# Recognizing a proline-rich loop and tail on a PemK/MazF toxin

A tryptophan flanked by two prolines marks the site on this target, a PemK/MazF family toxin from a type II toxin-antitoxin system of Alphaproteobacteria. The site runs from that loop, across a helix, to the toxin's C-terminal tail.

Target sequence: MVAAQDQFPDAGDLYWLDFGEASGHEQSGRRPALVVSPRSYNSSSSFVVVCPVTRQSKPWPYKVPLVASSEISGFVLVDQVRSVDRRLRLRRFGGRASDDSLSEVRSVLASILGIPVAP

Starting binder: DEDEKEYKQTKKAREILEKQLEENIKRVEKGEPPTAPPEPETDNPNVKFIIEVLKNYKGNFENLKTLYKLFLRFLDEKIKELEEKRKKKQ

Folding the sequences together gives this model.
């Protein structure tokens, strides 16, 4: 029997993460983040790739508004993408981003990383 | 003043990007490569950053279009912010 809690994070999932101590200009403490790596990677790795979410509305070129079916709201900081230890950092599931929000974040990531996207 | 200068520079940048995106969509539809946005005369760091990114971008047009739309949204949000500052000073 497999309990629901045994499922691994998937792209589009929102989690409350523990970022630990502040590191320069990065977000610190417990903050929401959007999972951008797919379950196929997340299930076979100690790591998960995430983008932090902020409630700060100050304009920034790489911010994407978050639309989600959850209490988590704000903006995805796409240029602050990072790999985090899944077991150490992911604390609590926080819902899912809309497909449109995830798609835009992934498109911006591809542009940042120079990964060509087909029409 | 600095806020007024930034406002004018930001609005000009928005105009430049909007027109260049429209032109590039038409060019690519005709099988022509996209061209760089005109460089405004500005010392605004956000505008300089955005123009430099778009000018030097080497990815395909879908990736470039994503950056144009993203930066246009940023410029719109910045214009709103600066308009609110102008109201409060009056």
């Amino acid at each position: 029997m497999v309990a629901a809690q045994d499922q691994f994070p998937d792209a589009g999932d929102l989690y409350w993460l523990d970022f630990g101590e502040a590191s320069g200009h990065e977000q610190s403490g417990r903050r929401p983040a959007l999972v951008v790596s797919p379950r196929s990677y997340n299930s076979s790795s100690s790591f998960v790739v995430v983008c932090p979410v902020t409630r700060q509305s100050k304009p920034w070129p790489y911010k994407v508004p978050l639309v989600a079916s959850s209490e988590i709201s704000g903006f995805v900081l796409v240029d602050q993408v990072r790999s985090v230890d899944r077991r150490l950092r992911l604390r609590r599931f926080g819902g899912r981003a809309s497909d449109d929000s995830l798609s835009e974040v992934r498109s911006v990531l591809a542009s940042i990383l120079g990964i060509p996207v087909a029409p | 003043d600095e806020d007024e200068k930034e406002y004018k520079q930001t609005k000009k940048a928005r105009e430049i990007l909007e027109k260049q995106l429209e032109e590039n969509i038409k060019r690519v539809e005709k099988g022509e490569p996209p061209t760089a946005p005109p460089e405004p005369e500005t010392d605004n760091p956000n505008v300089k950053f955005i123009i430099e990114v778009l000018k030097n971008y080497k990815g395909n047009f879908e990736n470039l279009k994503t950056l144009y739309k993203l930066f246009l949204r940023f410029l719109d949000e910045k214009i709103k912010e600066l308009e609110e500052k102008r109201k409060k000073k009056q």

The binder, a 90-residue miniprotein, lays its third helix along this surface. All structures here are computed, and every verdict on binding comes from a predicted interface rather than a measurement. Each candidate is built from, and compared with, the best design so far, called the working design.

## The target's helix and tail

E62H+T66G is predicted to bind far worse. In the starting binder, Glu62 rests against target Pro119, while Thr66 meets Ser107 and Val108 on the target helix. Glycine removes the latter side chain and tends to loosen helices, a plausible cost, but the candidate has no reliable pose to examine.

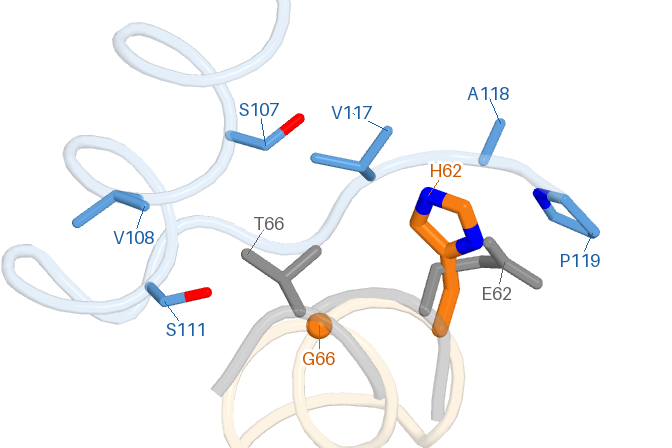
E62H+T66G near target Ser107, Val108 and Pro119, with old side chains gray, new ones orange and target residues blue. Dashes in these pictures mark polar contacts in a single prediction; the description keeps to bonds found in a majority of the models.

With Y57F+N60V, predicted binding also falls sharply. Both positions lie in the binder loop before the third helix. Tyr57 hydrogen-bonds to the backbone of target Ser111, and Asn60 to that of target Val117. Neither new side chain can form such a bond, which may be why the model cannot place this candidate with confidence.

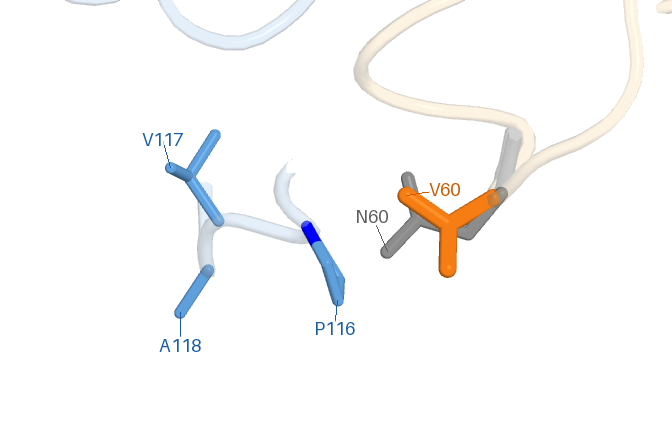
N60V beside target Pro116, Val117 and Ala118.

T66I is predicted to bind better. Isoleucine keeps threonine's contacts with target Ser107 and Val108 and also reaches Val117. A larger, wholly nonpolar side chain probably suits this space between the target's helix and tail. The swap enters the working design.

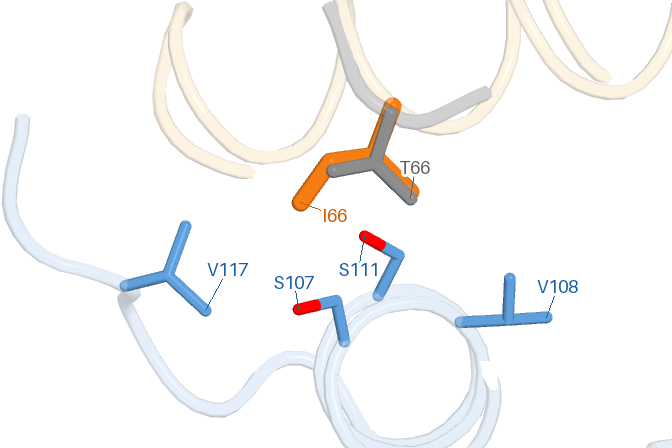
T66I among target Ser107, Val108, Ser111 and Val117.

For N60D+L67D, the prediction is weaker binding. Binder Asp60 lacks asparagine's hydrogen-bond donor, loses the bond to target Val117 and only grazes Pro116. Binder Asp67 trades leucine's packing against target Ser111 for a hydrogen bond, but the binder's Tyr57 and Asn63 backbone lose their bonds to that serine. The new polar contact apparently fails to repay these losses.

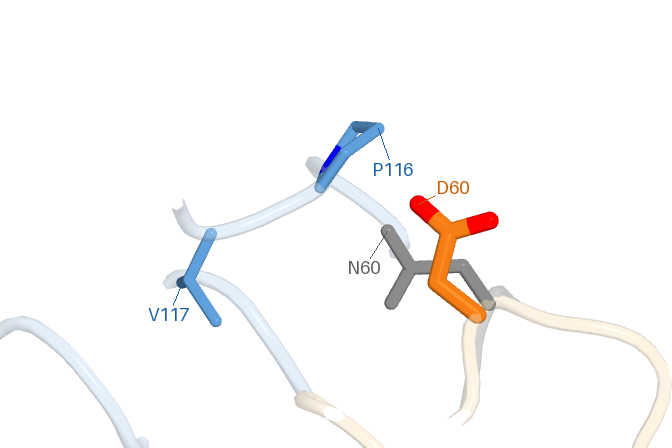
N60D beside target Pro116 and Val117.

## The tryptophan loop and its neighbors

R73L+F74Y is predicted to bind much worse, and its pose is uncertain. In the working design, Arg73 lies against target Pro65 and forms a salt bridge with Glu104, while Phe74 covers target Pro59, Trp60 and Pro61. Leucine gives up the charge and tyrosine adds a hydroxyl, but this candidate cannot separate their effects.

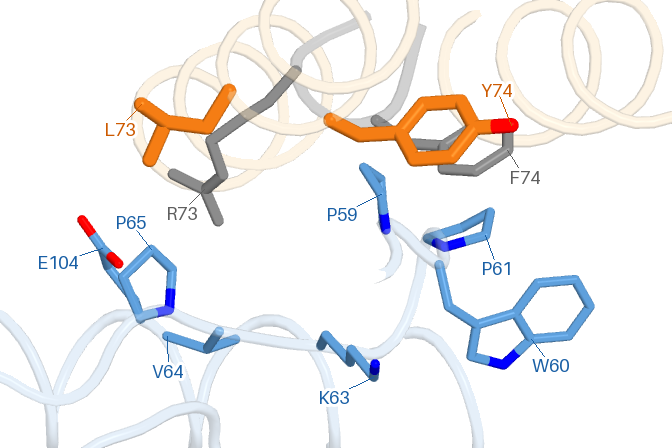
R73L+F74Y near target Pro59, Trp60, Pro61, Pro65 and Glu104.

F74Y+K78L improves predicted binding. Binder Tyr74 covers the same loop residues as phenylalanine, in keeping with the tendency of aromatic faces to stack against proline rings. Binder Leu78 only brushes target Pro59, where lysine made fuller contact. Elsewhere, binder Asn46 reaches target Pro61 as Phe49 leaves it, and binder Asn63 gains a hydrogen bond to target Ser111.

Both swaps are carried forward, and neither can claim the gain alone. Since tyrosine is acceptable here, R73L becomes the likelier cause of the previous setback.

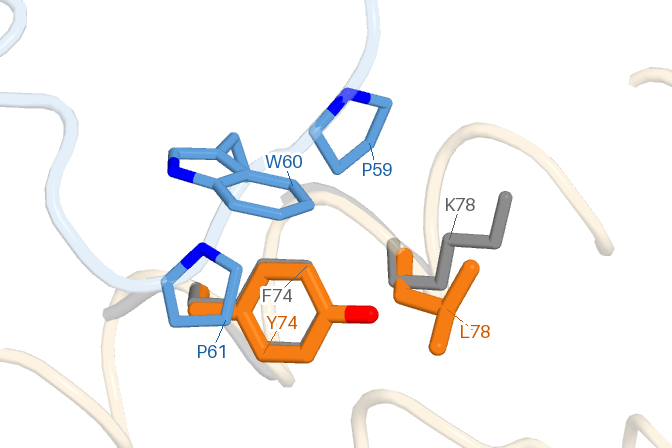
F74Y+K78L beside target Pro59, Trp60 and Pro61.

N60M+R73Y is expected to bind worse. Binder Met60 still touches target Pro116 but cannot keep the hydrogen bond to Val117. Binder Tyr73 stays against target Pro65 but gives up the salt bridge to Glu104. Either polar loss could explain the decline.

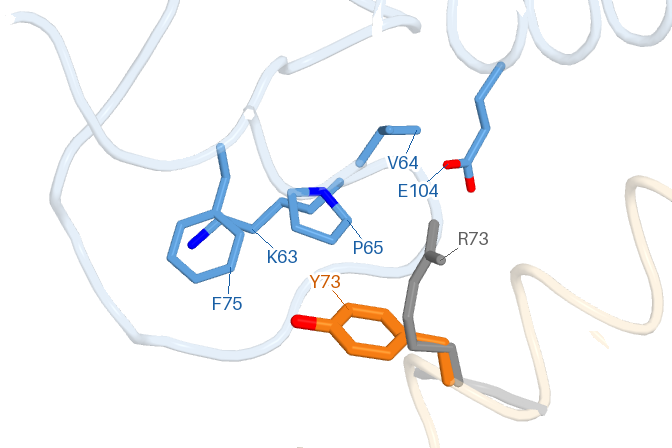
R73Y near target Pro65 and Glu104.

## From the tail to the loop

E62I+F71N brings a large drop in predicted binding. Binder Ile62 meets target Val117 as well as Pro119. At binder position 71, however, a phenylalanine ring lying against target Pro61 and Tyr62 gives way to a small polar side chain that hardly reaches Pro61. Binder Asn60 also loses its hold on the tail. The missing ring is a likely cause, though it is not tested alone.

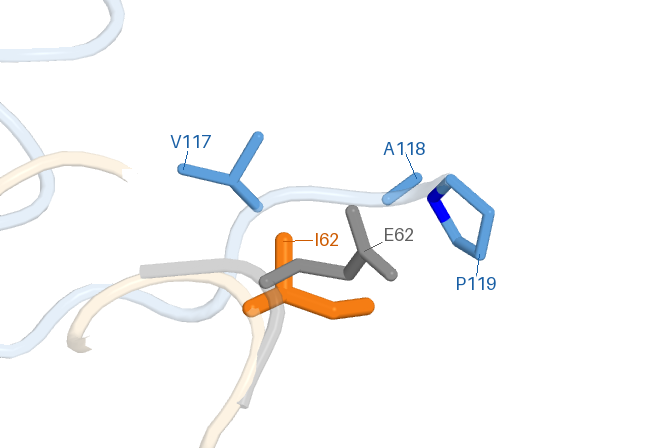
E62I beside target Val117, Ala118 and Pro119.

E62G+E81M leaves predicted binding about the same, and the working design stands. Binder Gly62 only skims the tail that glutamate touched, while Met81 takes over the contact with target Pro59. Unless the effects cancel, neither glutamate is essential. This also points toward T66G in the first candidate, although histidine at 62 could carry its own cost.

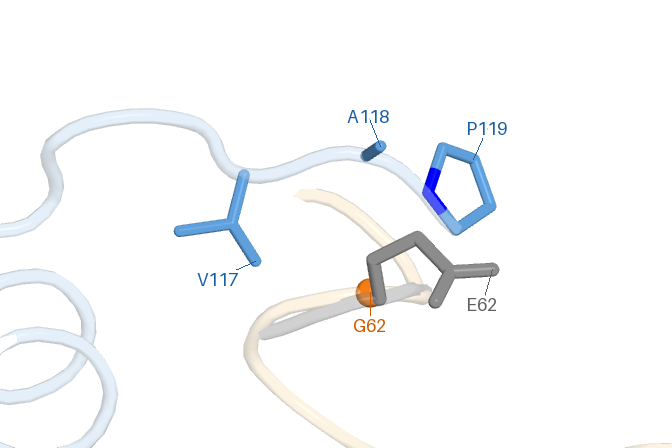
E62G beside target Val117, Ala118 and Pro119.

## Around the loop's prolines

Y74W+L78A is predicted to bind far worse. Binder Trp74 still touches target Pro59, Trp60 and Pro61, while Ala78 loses leucine's light contact with Pro59. Binder Glu77 leaves that proline too, and Asn63 loses a hydrogen bond to target Ser111. The bulkier ring may shift the helix, though the alanine could contribute.

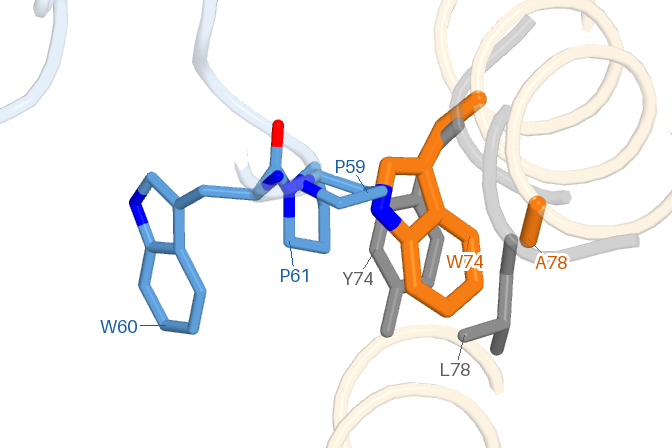
Y74W+L78A beside target Pro59, Trp60 and Pro61.

Y74V alone lowers predicted binding steeply. Binder Val74 reaches target Trp60 and Pro61 but no longer Pro59, and new loop contacts from binder Asn46, Phe49 and Leu78 do not compensate. This single swap isolates the value of tyrosine, whose broad face probably spans the loop as a short, branched side chain cannot.

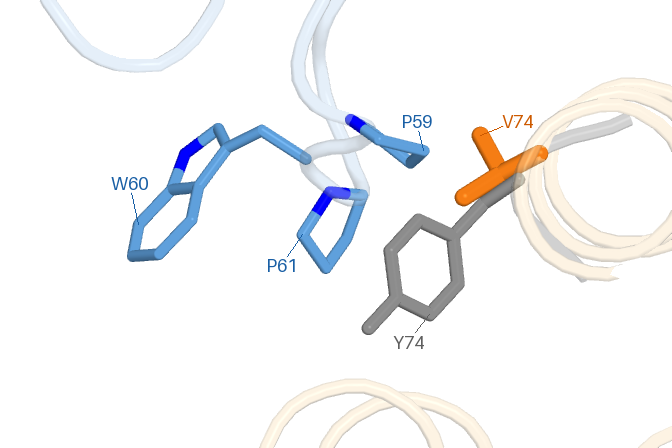
Y74V beside target Pro59, Trp60 and Pro61.

The prediction for Y74I+E77I is likewise far worse. The swaps replace the binder's ring over the loop and its glutamate against target Pro59. No dependable pose emerges, but the result resembles that for valine and suggests that hydrophobicity alone is insufficient here.

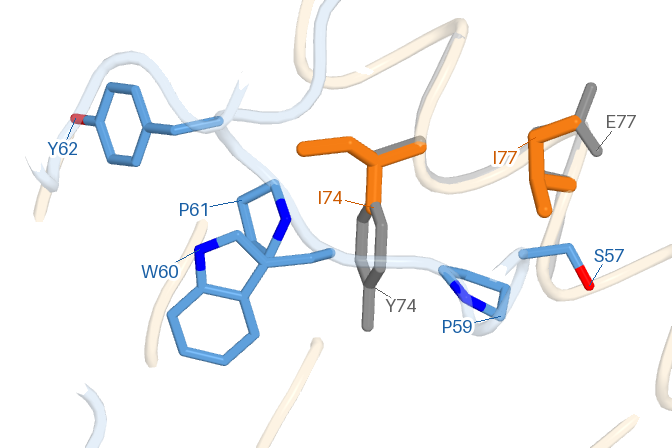
Y74I+E77I, laid onto the earlier design's pose, near target Pro59, Trp60 and Pro61.

E81D makes no appreciable difference to predicted binding and is not kept. The shorter aspartate still touches target Pro59. Together with the methionine seen earlier, it suggests that this outlying binder position tolerates varied chemistry.

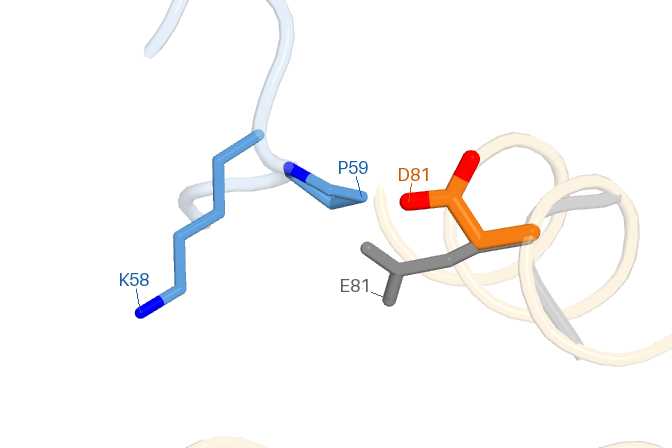
E81D beside target Lys58 and Pro59.

## The flanks and center of the interface

F49K+Y57P is predicted to bind better, and both swaps join the working design. Phe49, on the binder's second helix, had touched target Tyr62, and Tyr57 had hydrogen-bonded to the backbone of target Ser111. Neither replacement keeps a steady target contact, and binder Asn63 loses some of its bonds too.

The contacts do not explain the gain. Proline might stiffen the binder loop, and lysine might suit an exposed position, but both ideas are conjecture. Because Tyr57's bond proves dispensable here, N60V looks more suspect in the earlier Y57F+N60V pair.

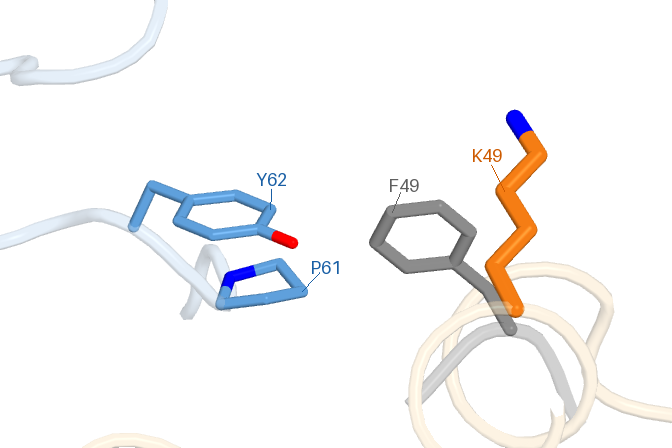
F49K beside target Pro61 and Tyr62.

R73Y on its own leaves predicted binding essentially level and is not adopted. Tyrosine keeps the contact with target Pro65 and loses the salt bridge to Glu104, while binder Glu81 gains one with target Lys58. Arginine's bridge therefore seems replaceable, and N60M becomes the likelier burden in N60M+R73Y, although the working design has since changed.

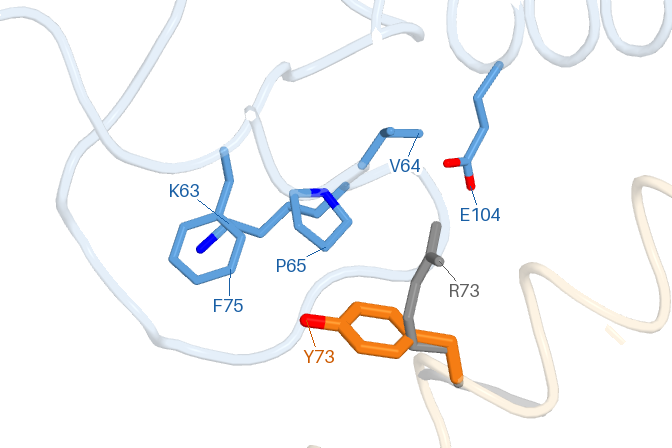
R73Y near target Pro65 and Glu104.

E62D+Y74M is predicted to bind much worse. Binder Asp62 keeps target Pro119 but loses Val117, which glutamate touches in the working design. Binder Met74 still meets target Pro59, Trp60 and Pro61, yet binder Leu70 and Phe71 both lose Pro61. A flexible chain may support the surrounding packing less well than a ring, though the swap at 62 could share the blame.

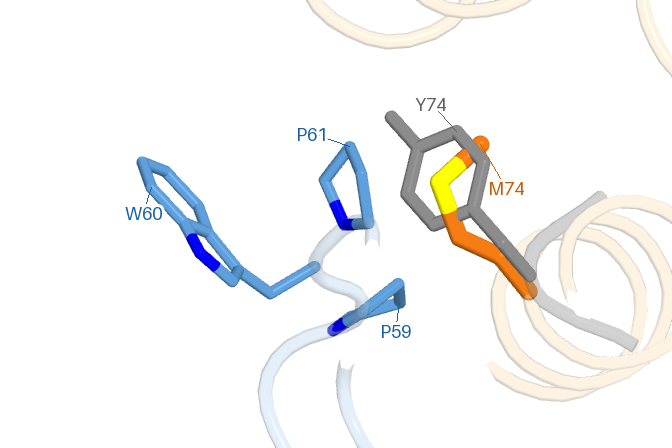
Y74M beside target Pro59, Trp60 and Pro61.

## What the target asks of a binder

The best design overall carries F49K+Y57P+T66I+F74Y+K78L. It is predicted to bind far better than the starting binder, and its interface is modelled with confidence.

Final binder: DEDEKEYKQTKKAREILEKQLEENIKRVEKGEPPTAPPEPETDNPNVKKIIEVLKNPKGNFENLKILYKLFLRYLDELIKELEEKRKKKQ

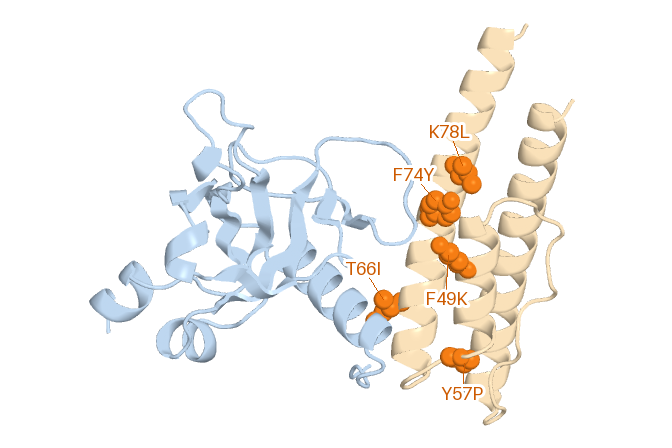
The final complex, with the target pale blue, the binder pale orange and side chains that differ from the start as orange spheres.

At the target's tryptophan loop, the predictions favor a single aromatic ring at binder position 74, tyrosine or phenylalanine, supported by Leu70 and Phe71 against target Pro61 and Tyr62. They disfavor valine at 74 and, less certainly because other swaps accompany them, isoleucine, methionine and tryptophan there and asparagine at 71.

At the target's helix and tail, they favor nonpolar bulk at binder position 66, where isoleucine spans target Val108 and Val117. Binder Asn60 and Asn63 supply hydrogen bonds to the tail's backbone, and Leu67 rests against target Ser111. Every candidate replacing Asn60 is predicted to bind worse, though each carries a second swap. Glycine at 66 and aspartate at 67 look risky on similarly paired evidence.

The edges allow more freedom. Binder position 73 accepts arginine or tyrosine, though leucine is suspect. Position 81 takes several side chains, position 62 can tolerate glycine, and positions 49 and 57 need not touch the target at all.